The target was a toxin from an unclassified Bacteroidota bacterium, and the sequence used may be just one domain of it.

Target sequence: MKLSDHAKFKLEIYNISELKIINTCRMSAAEYFDKLEGSHIKIIEIQKKLFAVVYNKESQLIITVYKTDLKTIKNRQKIKDGFNI

The binder was a helical minibinder of 92 residues.

Starting design: QSLADEARDLADEADRIVAAGGLSRQQKADLSKRMLPVMQAKLAQSPDSLKRRSIDYLKAFADPNSEATKRVSSRTFASDIRARAELVIASQ

Predicted structure:
């Protein structure tokens, strides 16, 4: 996996290394598809915080990273436009 | 009201609009225009390259017709506003 310039910028804000994100994504089995946005998302945990990693599956490019939580994920799974694979 | 409070309120507003159905291009532009002076004031208090780059990226979203504003998803945009608020909140 490689990171876009935007993803690198977000990691700098969060103070998370690129290697840490890439390695945690490789070990994560928590994959989802966001039907509304047409994107693949991995949910990872770093330092007891959850992050959504938005990526392009064909290019293996990480487009962006954002903070999330279990309540938000659970709510997104309830929505008909679905946060599921 | 402090810069941190203003930044937090903008991020909270973006999150509320996402929860209510998503952000239009105009809403993205309006939030970006309101966040810009908060970021600029914080940069003046505590200059660094990360704050400067954050402002430069944010300017692209202040135009509702820019490709950046058209392409960014509502959830990604709101998370970007929240990340900028975190920069304002961080003490220096």
């Amino acid at each position: 996996m490689k990171l876009s310039d935007h993803a690198k910028f977000k990691l700098e804000i969060y103070n998370i290394s690129e290697l840490k994100i890439i390695n945690t994504c490789r070990m994560s089995a928590a994959e989802y598809f966001d039907k509304l946005e047409g994107s693949h998302i991995k949910i990872i945990e770093i330092q007891k915080k959850l992050f959504a990693v938005v990526y392009n599956k064909e290019s293996q490019l990480i487009i962006t990273v954002y903070k999330t939580d279990l309540k938000t994920i659970k709510n997104r799974q309830k929505i008909k436009d679905g946060f599921n694979i | 009201q402090s810069l941190a409070d203003e930044a937090r309120d903008l991020a909270d507003e973006a999150d509320r609009i996402v929860a209510a159905g998503g952000l239009s291009r105009q809403q993205k532009a309006d939030l970006s225009k309101r966040m810009l002076p908060v970021m600029q004031a914080k940069l003046a208090q505590s200059p660094d390259s990360l704050k400067r780059r954050s402002i430069d990226y944010l300017k692209a979203f202040a135009d509702p017709n820019s490709e950046a504003t058209k392409r960014v998803s509502s959830r990604t945009f709101a998370s970007d506003i929240r990340a900028r608020a975190e920069l304002v909140i961080a003490s220096q």

The site centred on a target helix carrying H6, F9, K10, E12, I13 and Y14. It extended to the strand residues Y66 and K67, with E37 in a loop and R76 on another helix. The starting binder met this surface mainly with its helices 3 and 5. All structures and outcomes here were computed by a prediction model, not measured.

## Mutant 1: I17K

I17K came out behind the starting design in the prediction. Neither isoleucine nor lysine made steady contact with the target from this position in binder helix 1, so the contacts did not explain the loss.

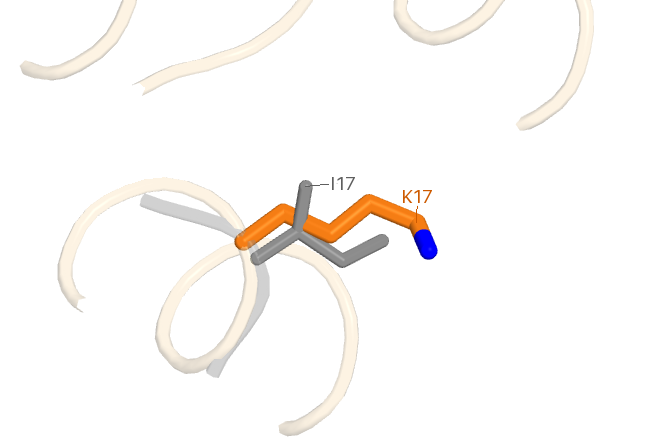
I17K, with no target residue close enough to draw; close-ups show the old side chain in gray, the new in orange and target residues in blue. The close-ups each come from a single predicted structure, whose polar contacts are dashed; the text counts only contacts that most of the models share.

## Mutant 2: E6K

The prediction put E6K behind the starting design. This replacement reversed a charge in binder helix 1, but neither side chain held a target contact, and the cause remained unclear.

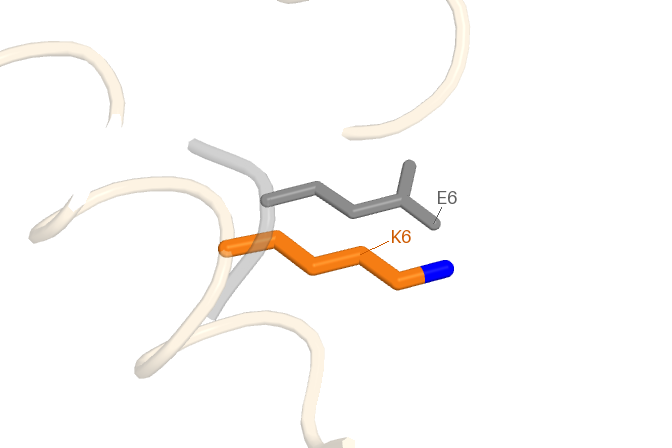
E6K, with no target residue near enough to draw.

## Mutant 3: Y57L

Y57L came out far behind in the prediction. The tyrosine, in binder helix 3, had packed on target F9, and with leucine the binder could not be placed confidently. The starting interface may have relied on the larger aromatic ring.

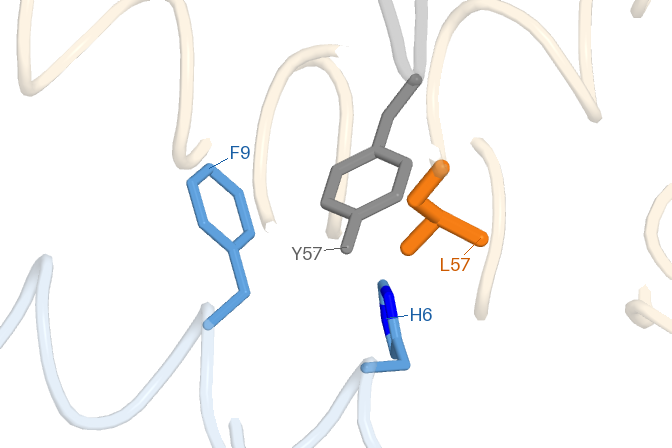
Y57L beside target H6 and F9.

## Mutant 4: L50Q

With L50Q, the design fell far behind in the prediction. Binder L50, also in helix 3, had rested against target F9 and E12, whereas the glutamine mutant had no reliable modelled position. A polar amide was probably a poor substitute for leucine against the phenylalanine ring.

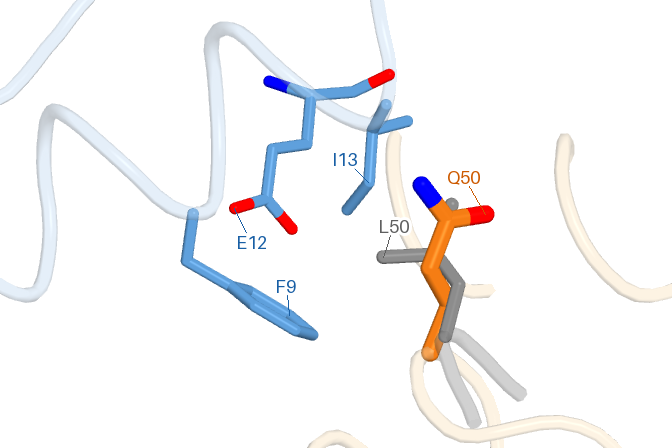
L50Q with target F9, E12 and I13.

## Mutant 5: Y57R

Y57R ended far behind the starting design in the prediction. It exchanged the ring lying against target F9 for a flexible, charged chain, and the binder's placement became uncertain. Together with the leucine result, this suggested that neither length nor hydrophobicity alone could stand in for tyrosine in this design.

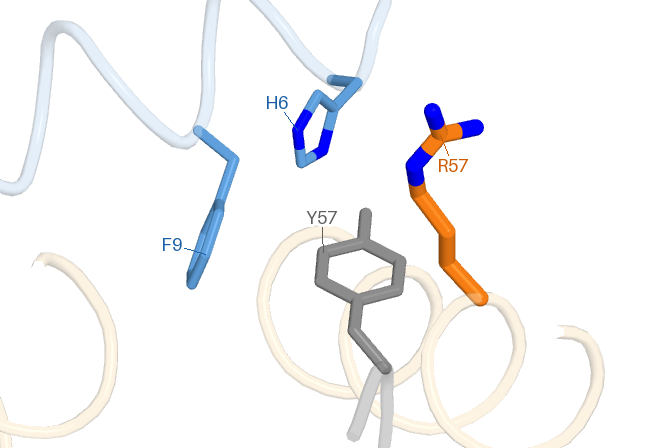
Y57R near target H6 and F9.

## Mutant 6: L43Y

L43Y came out ahead in the prediction and became the running best. Position 43, in binder helix 2, had no steady target contact before or after, but the binder shifted on the target. Binder L50 gained packing on target D5 and K8, while binder D48 approached the like charge of target E12. The salt bridges from binder R53 to target E12 and from binder D80 to target K10 disappeared. The benefit was presumably indirect, and these mixed changes did not identify its source.

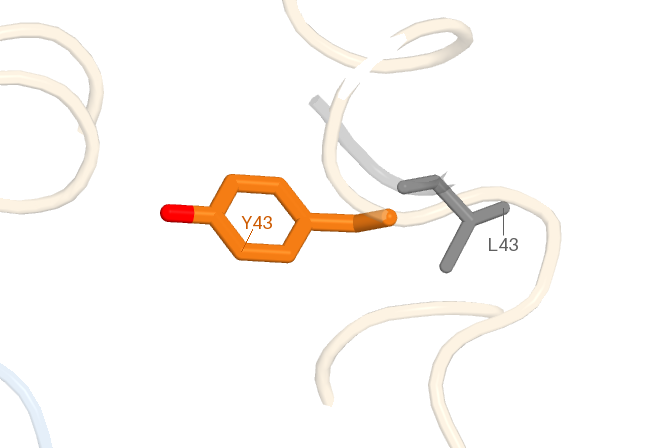
L43Y, with the old binder laid onto the new pose and no target residue close enough to draw.

## Mutant 7: R84F

Adding R84F put the design ahead of the running best in the prediction, and it was carried forward with L43Y. The arginine in binder helix 5 had packed on target F9, and phenylalanine reached both F9 and I13. An uncharged ring plausibly suited this hydrophobic patch better.

Elsewhere, binder L50 left target D5 and K8 and gained I13, binder R53 packed on target F9, and binder S79 formed a hydrogen bond to target K10. The close approach between binder D48 and target E12 also ended.

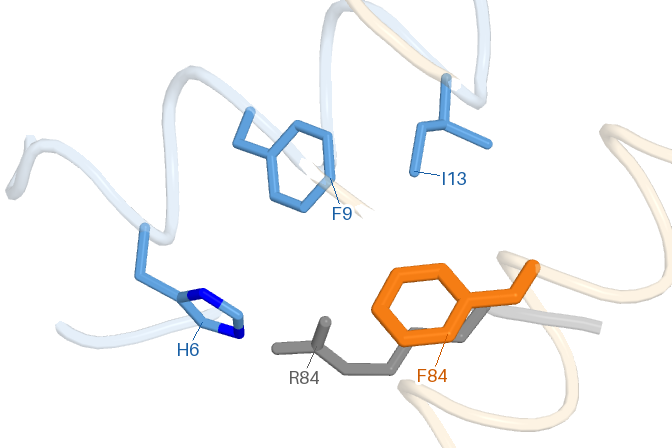
R84F with target H6, F9 and I13.

## Mutant 8: Y57L

Y57L, now made alongside L43Y and R84F, came out level with the running best in the prediction and was not kept. Binder Y57 by then packed on target H6, and leucine only grazed H6 and F9. The same replacement had been very costly in the starting design, which suggested that the revised interface depended less on this tyrosine.

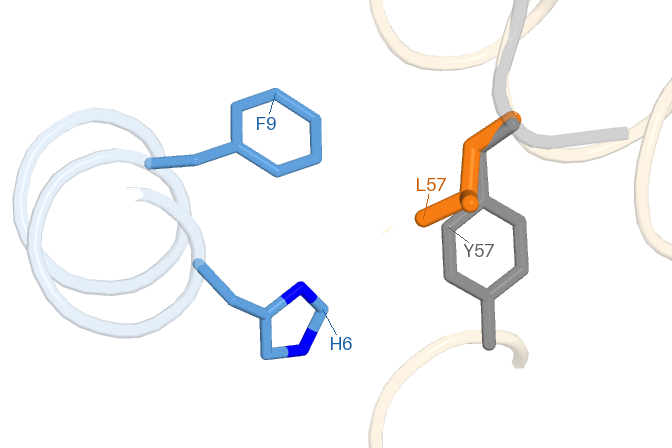
Y57L next to target H6 and F9.

## Mutant 9: K28I

The prediction left K28I about even with the running best, so lysine stayed. The replacement made a charged position in binder helix 2 hydrophobic, but neither residue engaged the target steadily.

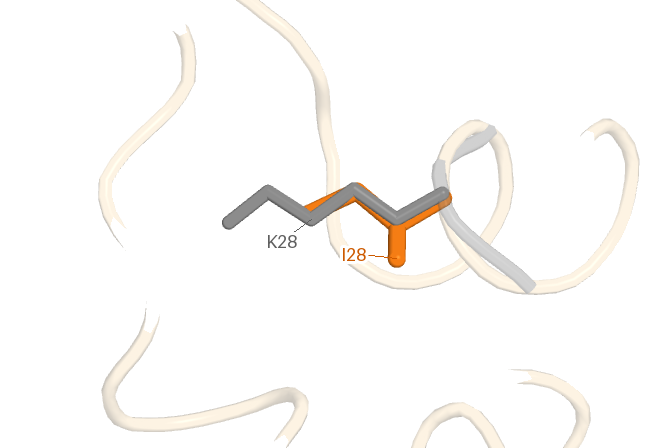
K28I, with no target residue within drawing range.

## Mutant 10: A60K

A60K came out neither ahead nor behind in the prediction and was set aside. Although it lay in binder helix 3, the alanine had no lasting target contact, and the longer lysine found none.

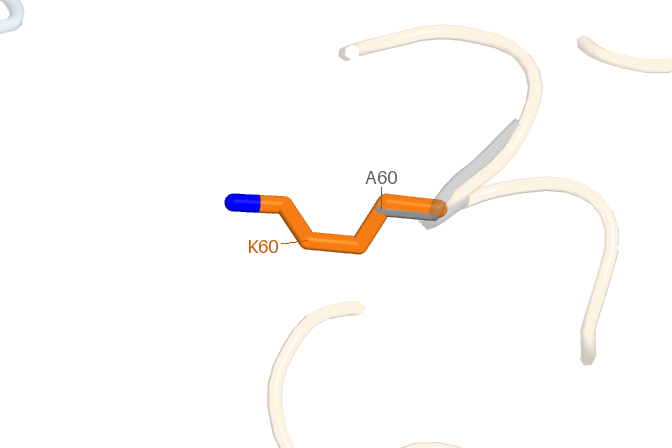
A60K, with no target residue close enough to show.

## Mutant 11: R71S

For R71S the prediction was roughly a tie, and arginine was retained. Shortening this side chain in binder helix 4 removed a positive charge without making or breaking a steady contact with the target.

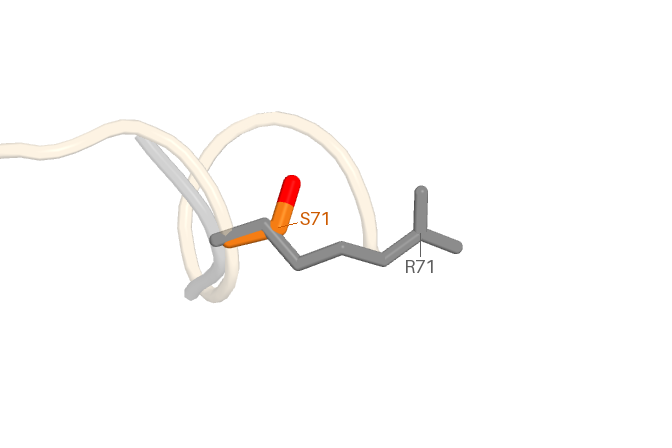
R71S, with no target residue near enough to appear.

## Mutant 12: K42I

K42I finished level in the prediction, leaving the running best unchanged. It sat next to binder Y43 in helix 2, and neither lysine nor isoleucine held on to the target.

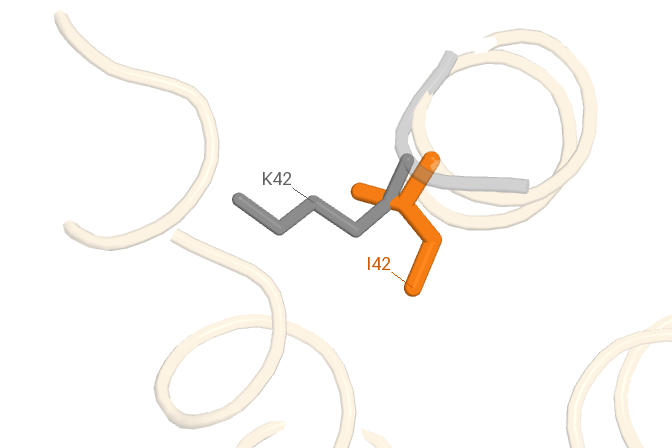
K42I, with no target residue close enough to draw.

## Mutant 13: R53P

R53P came out far behind the running best in the prediction. The arginine had packed on target F9, and the proline mutant gave no dependable arrangement of the complex. Proline lacks both arginine's reach and a backbone amide hydrogen, so it may have disturbed binder helix 3 as well as the packing.

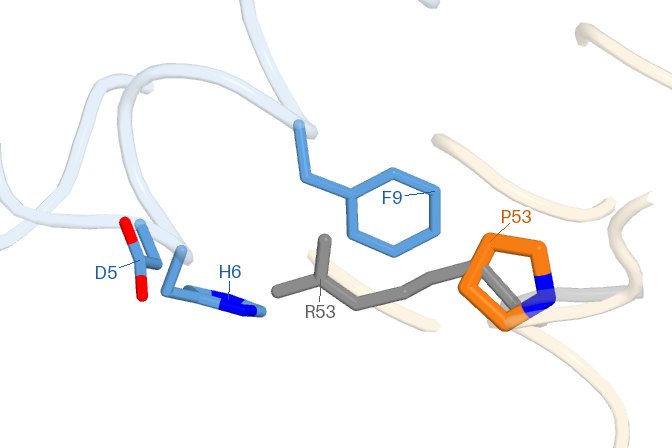
R53P laid onto the earlier design's pose, with target D5, H6 and F9.

## Mutant 14: S79A

S79A kept pace with the running best in the prediction and was not adopted. The serine in binder helix 5 had hydrogen bonded to target K10 and packed on target Y66. Alanine preserved only the packing, so the hydrogen bond appeared dispensable.

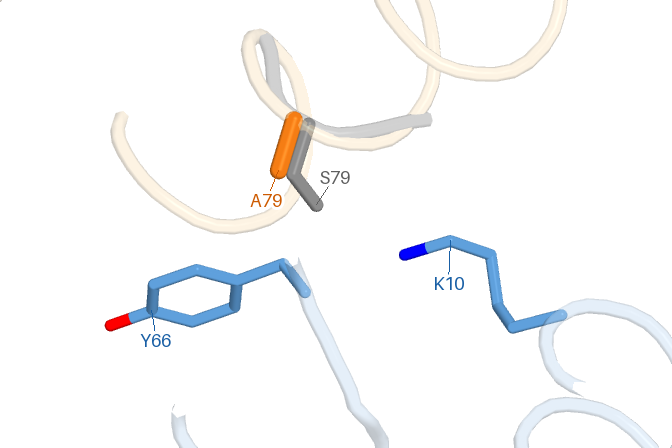
S79A with target K10 and Y66.

## Mutant 15: S79Y

The prediction placed S79Y far behind the running best. Like alanine, tyrosine packed on target Y66 and lacked the hydrogen bond to target K10. Since alanine had been tolerated, the likelier problem was a bulky ring in a space suited to a small side chain.

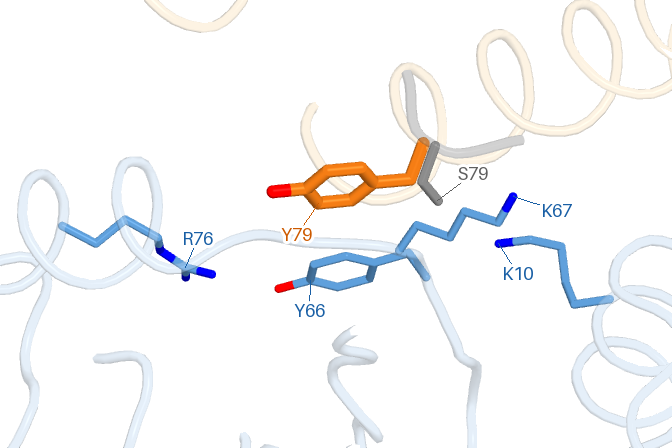
S79Y among target K10, Y66, K67 and R76.

## Mutant 16: L50Y

L50Y dropped far behind in the prediction. Leucine had packed on target F9, E12 and I13, but tyrosine missed I13. Binder A83 also lost its packing on target Y14, as did binder E86 on target K67. Taken with L50Q, this suggested that the position needed a nonpolar side chain of about leucine's size and shape.

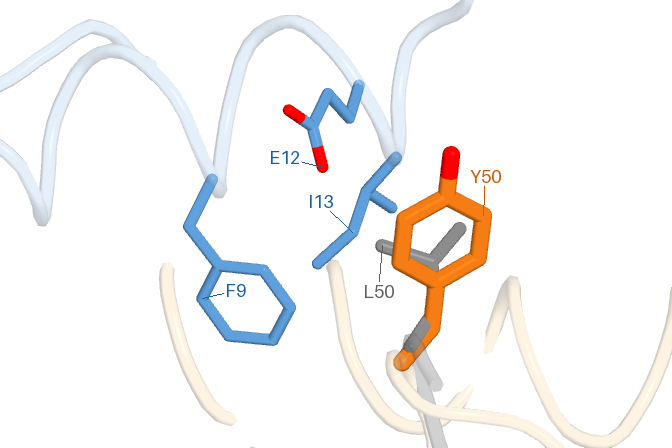
L50Y against target F9, E12 and I13.

## Mutant 17: A83E

With A83E, the design came out far behind in the prediction. The alanine in binder helix 5 had nestled against target K10, I13 and Y14. Glutamate kept I13 and Y14 and added a hydrogen bond to Y14, but lost K10.

Binder Y57 and T76 gained packing on target F9 and T64, respectively. However, binder F84 left target I13, and binder E86 lost both its packing and its salt bridge with target K67. A larger, charged residue probably fitted this snug spot poorly and unsettled its neighbours.

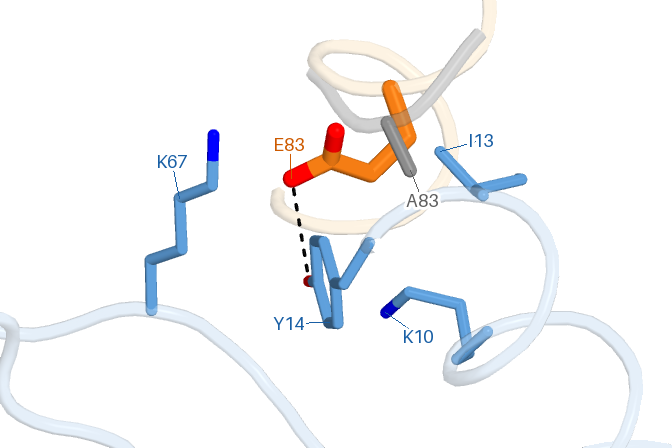
A83E with target K10, I13, Y14 and K67.

## Mutant 18: R53V

R53V landed far behind the running best in the prediction. Valine still packed on target F9, as arginine had, so the contacts did not account for the loss. Valine and proline are both shorter than arginine and less favorable in a helix, and either property might have mattered.

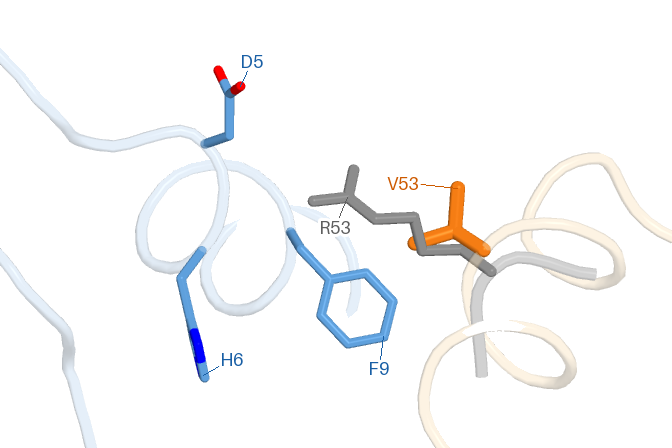
R53V beside target D5, H6 and F9.

## Mutant 19: F84V

F84V came out behind the running best in the prediction. Phenylalanine had covered target F9 and I13, while valine made no steady target contact. Hydrophobicity alone seemed insufficient without the size to reach the patch.

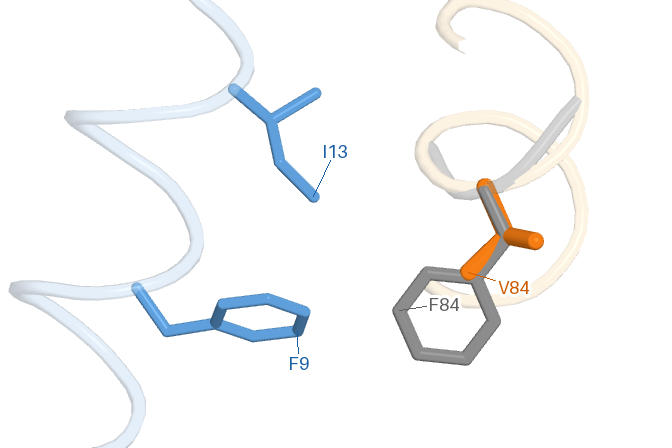
F84V with target F9 and I13.

## The resulting design

The best design overall carried L43Y and R84F. It came out far ahead of the starting design in the prediction, and its interface was modelled with confidence.

Final design: QSLADEARDLADEADRIVAAGGLSRQQKADLSKRMLPVMQAKYAQSPDSLKRRSIDYLKAFADPNSEATKRVSSRTFASDIRAFAELVIASQ

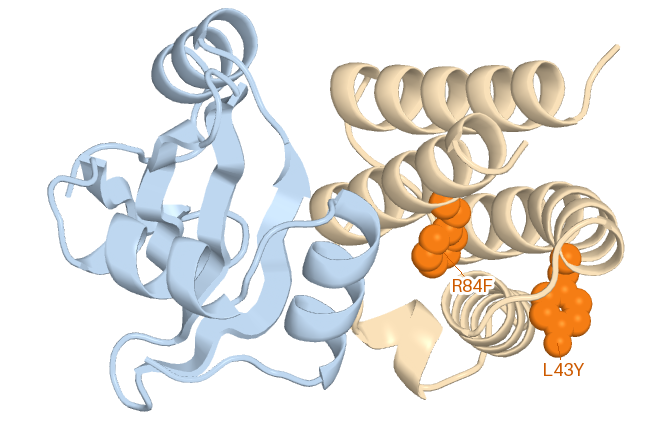
The whole final complex, with the target in pale blue, the binder in pale orange and the side chains that differ from the start as orange spheres.

## What the predictions favored

The predictions favored close nonpolar packing around target F9 and I13. Binder position 50 did best with leucine, and position 84 with phenylalanine, which was large enough to reach both residues. Arginine was preferred at binder position 53, against target F9, even without its original salt bridge. Binder Y57 mattered greatly at the start but later tolerated leucine. Binder Y43 helped without a steady target contact.

Along binder helix 5, small side chains were favored: serine or alanine at 79 against target Y66, and alanine at 83 against target K10, I13 and Y14. The final model also had salt bridges from binder R75, D80 and E86 to target D81, K10 and K67, respectively. Hydrogen bonds joined binder S73 to target E37 and binder D80 to target H6, and binder R75 lay near the like charge of target R76. None of these binder residues was replaced, so their individual contributions remained untested.

In the binder, the predictions argued against glutamine or tyrosine at 50, proline or valine at 53, a bulky ring at 79, glutamate at 83 and a short side chain such as valine at 84. They also disfavored lysine at positions 6 and 17, although both lay away from the interface.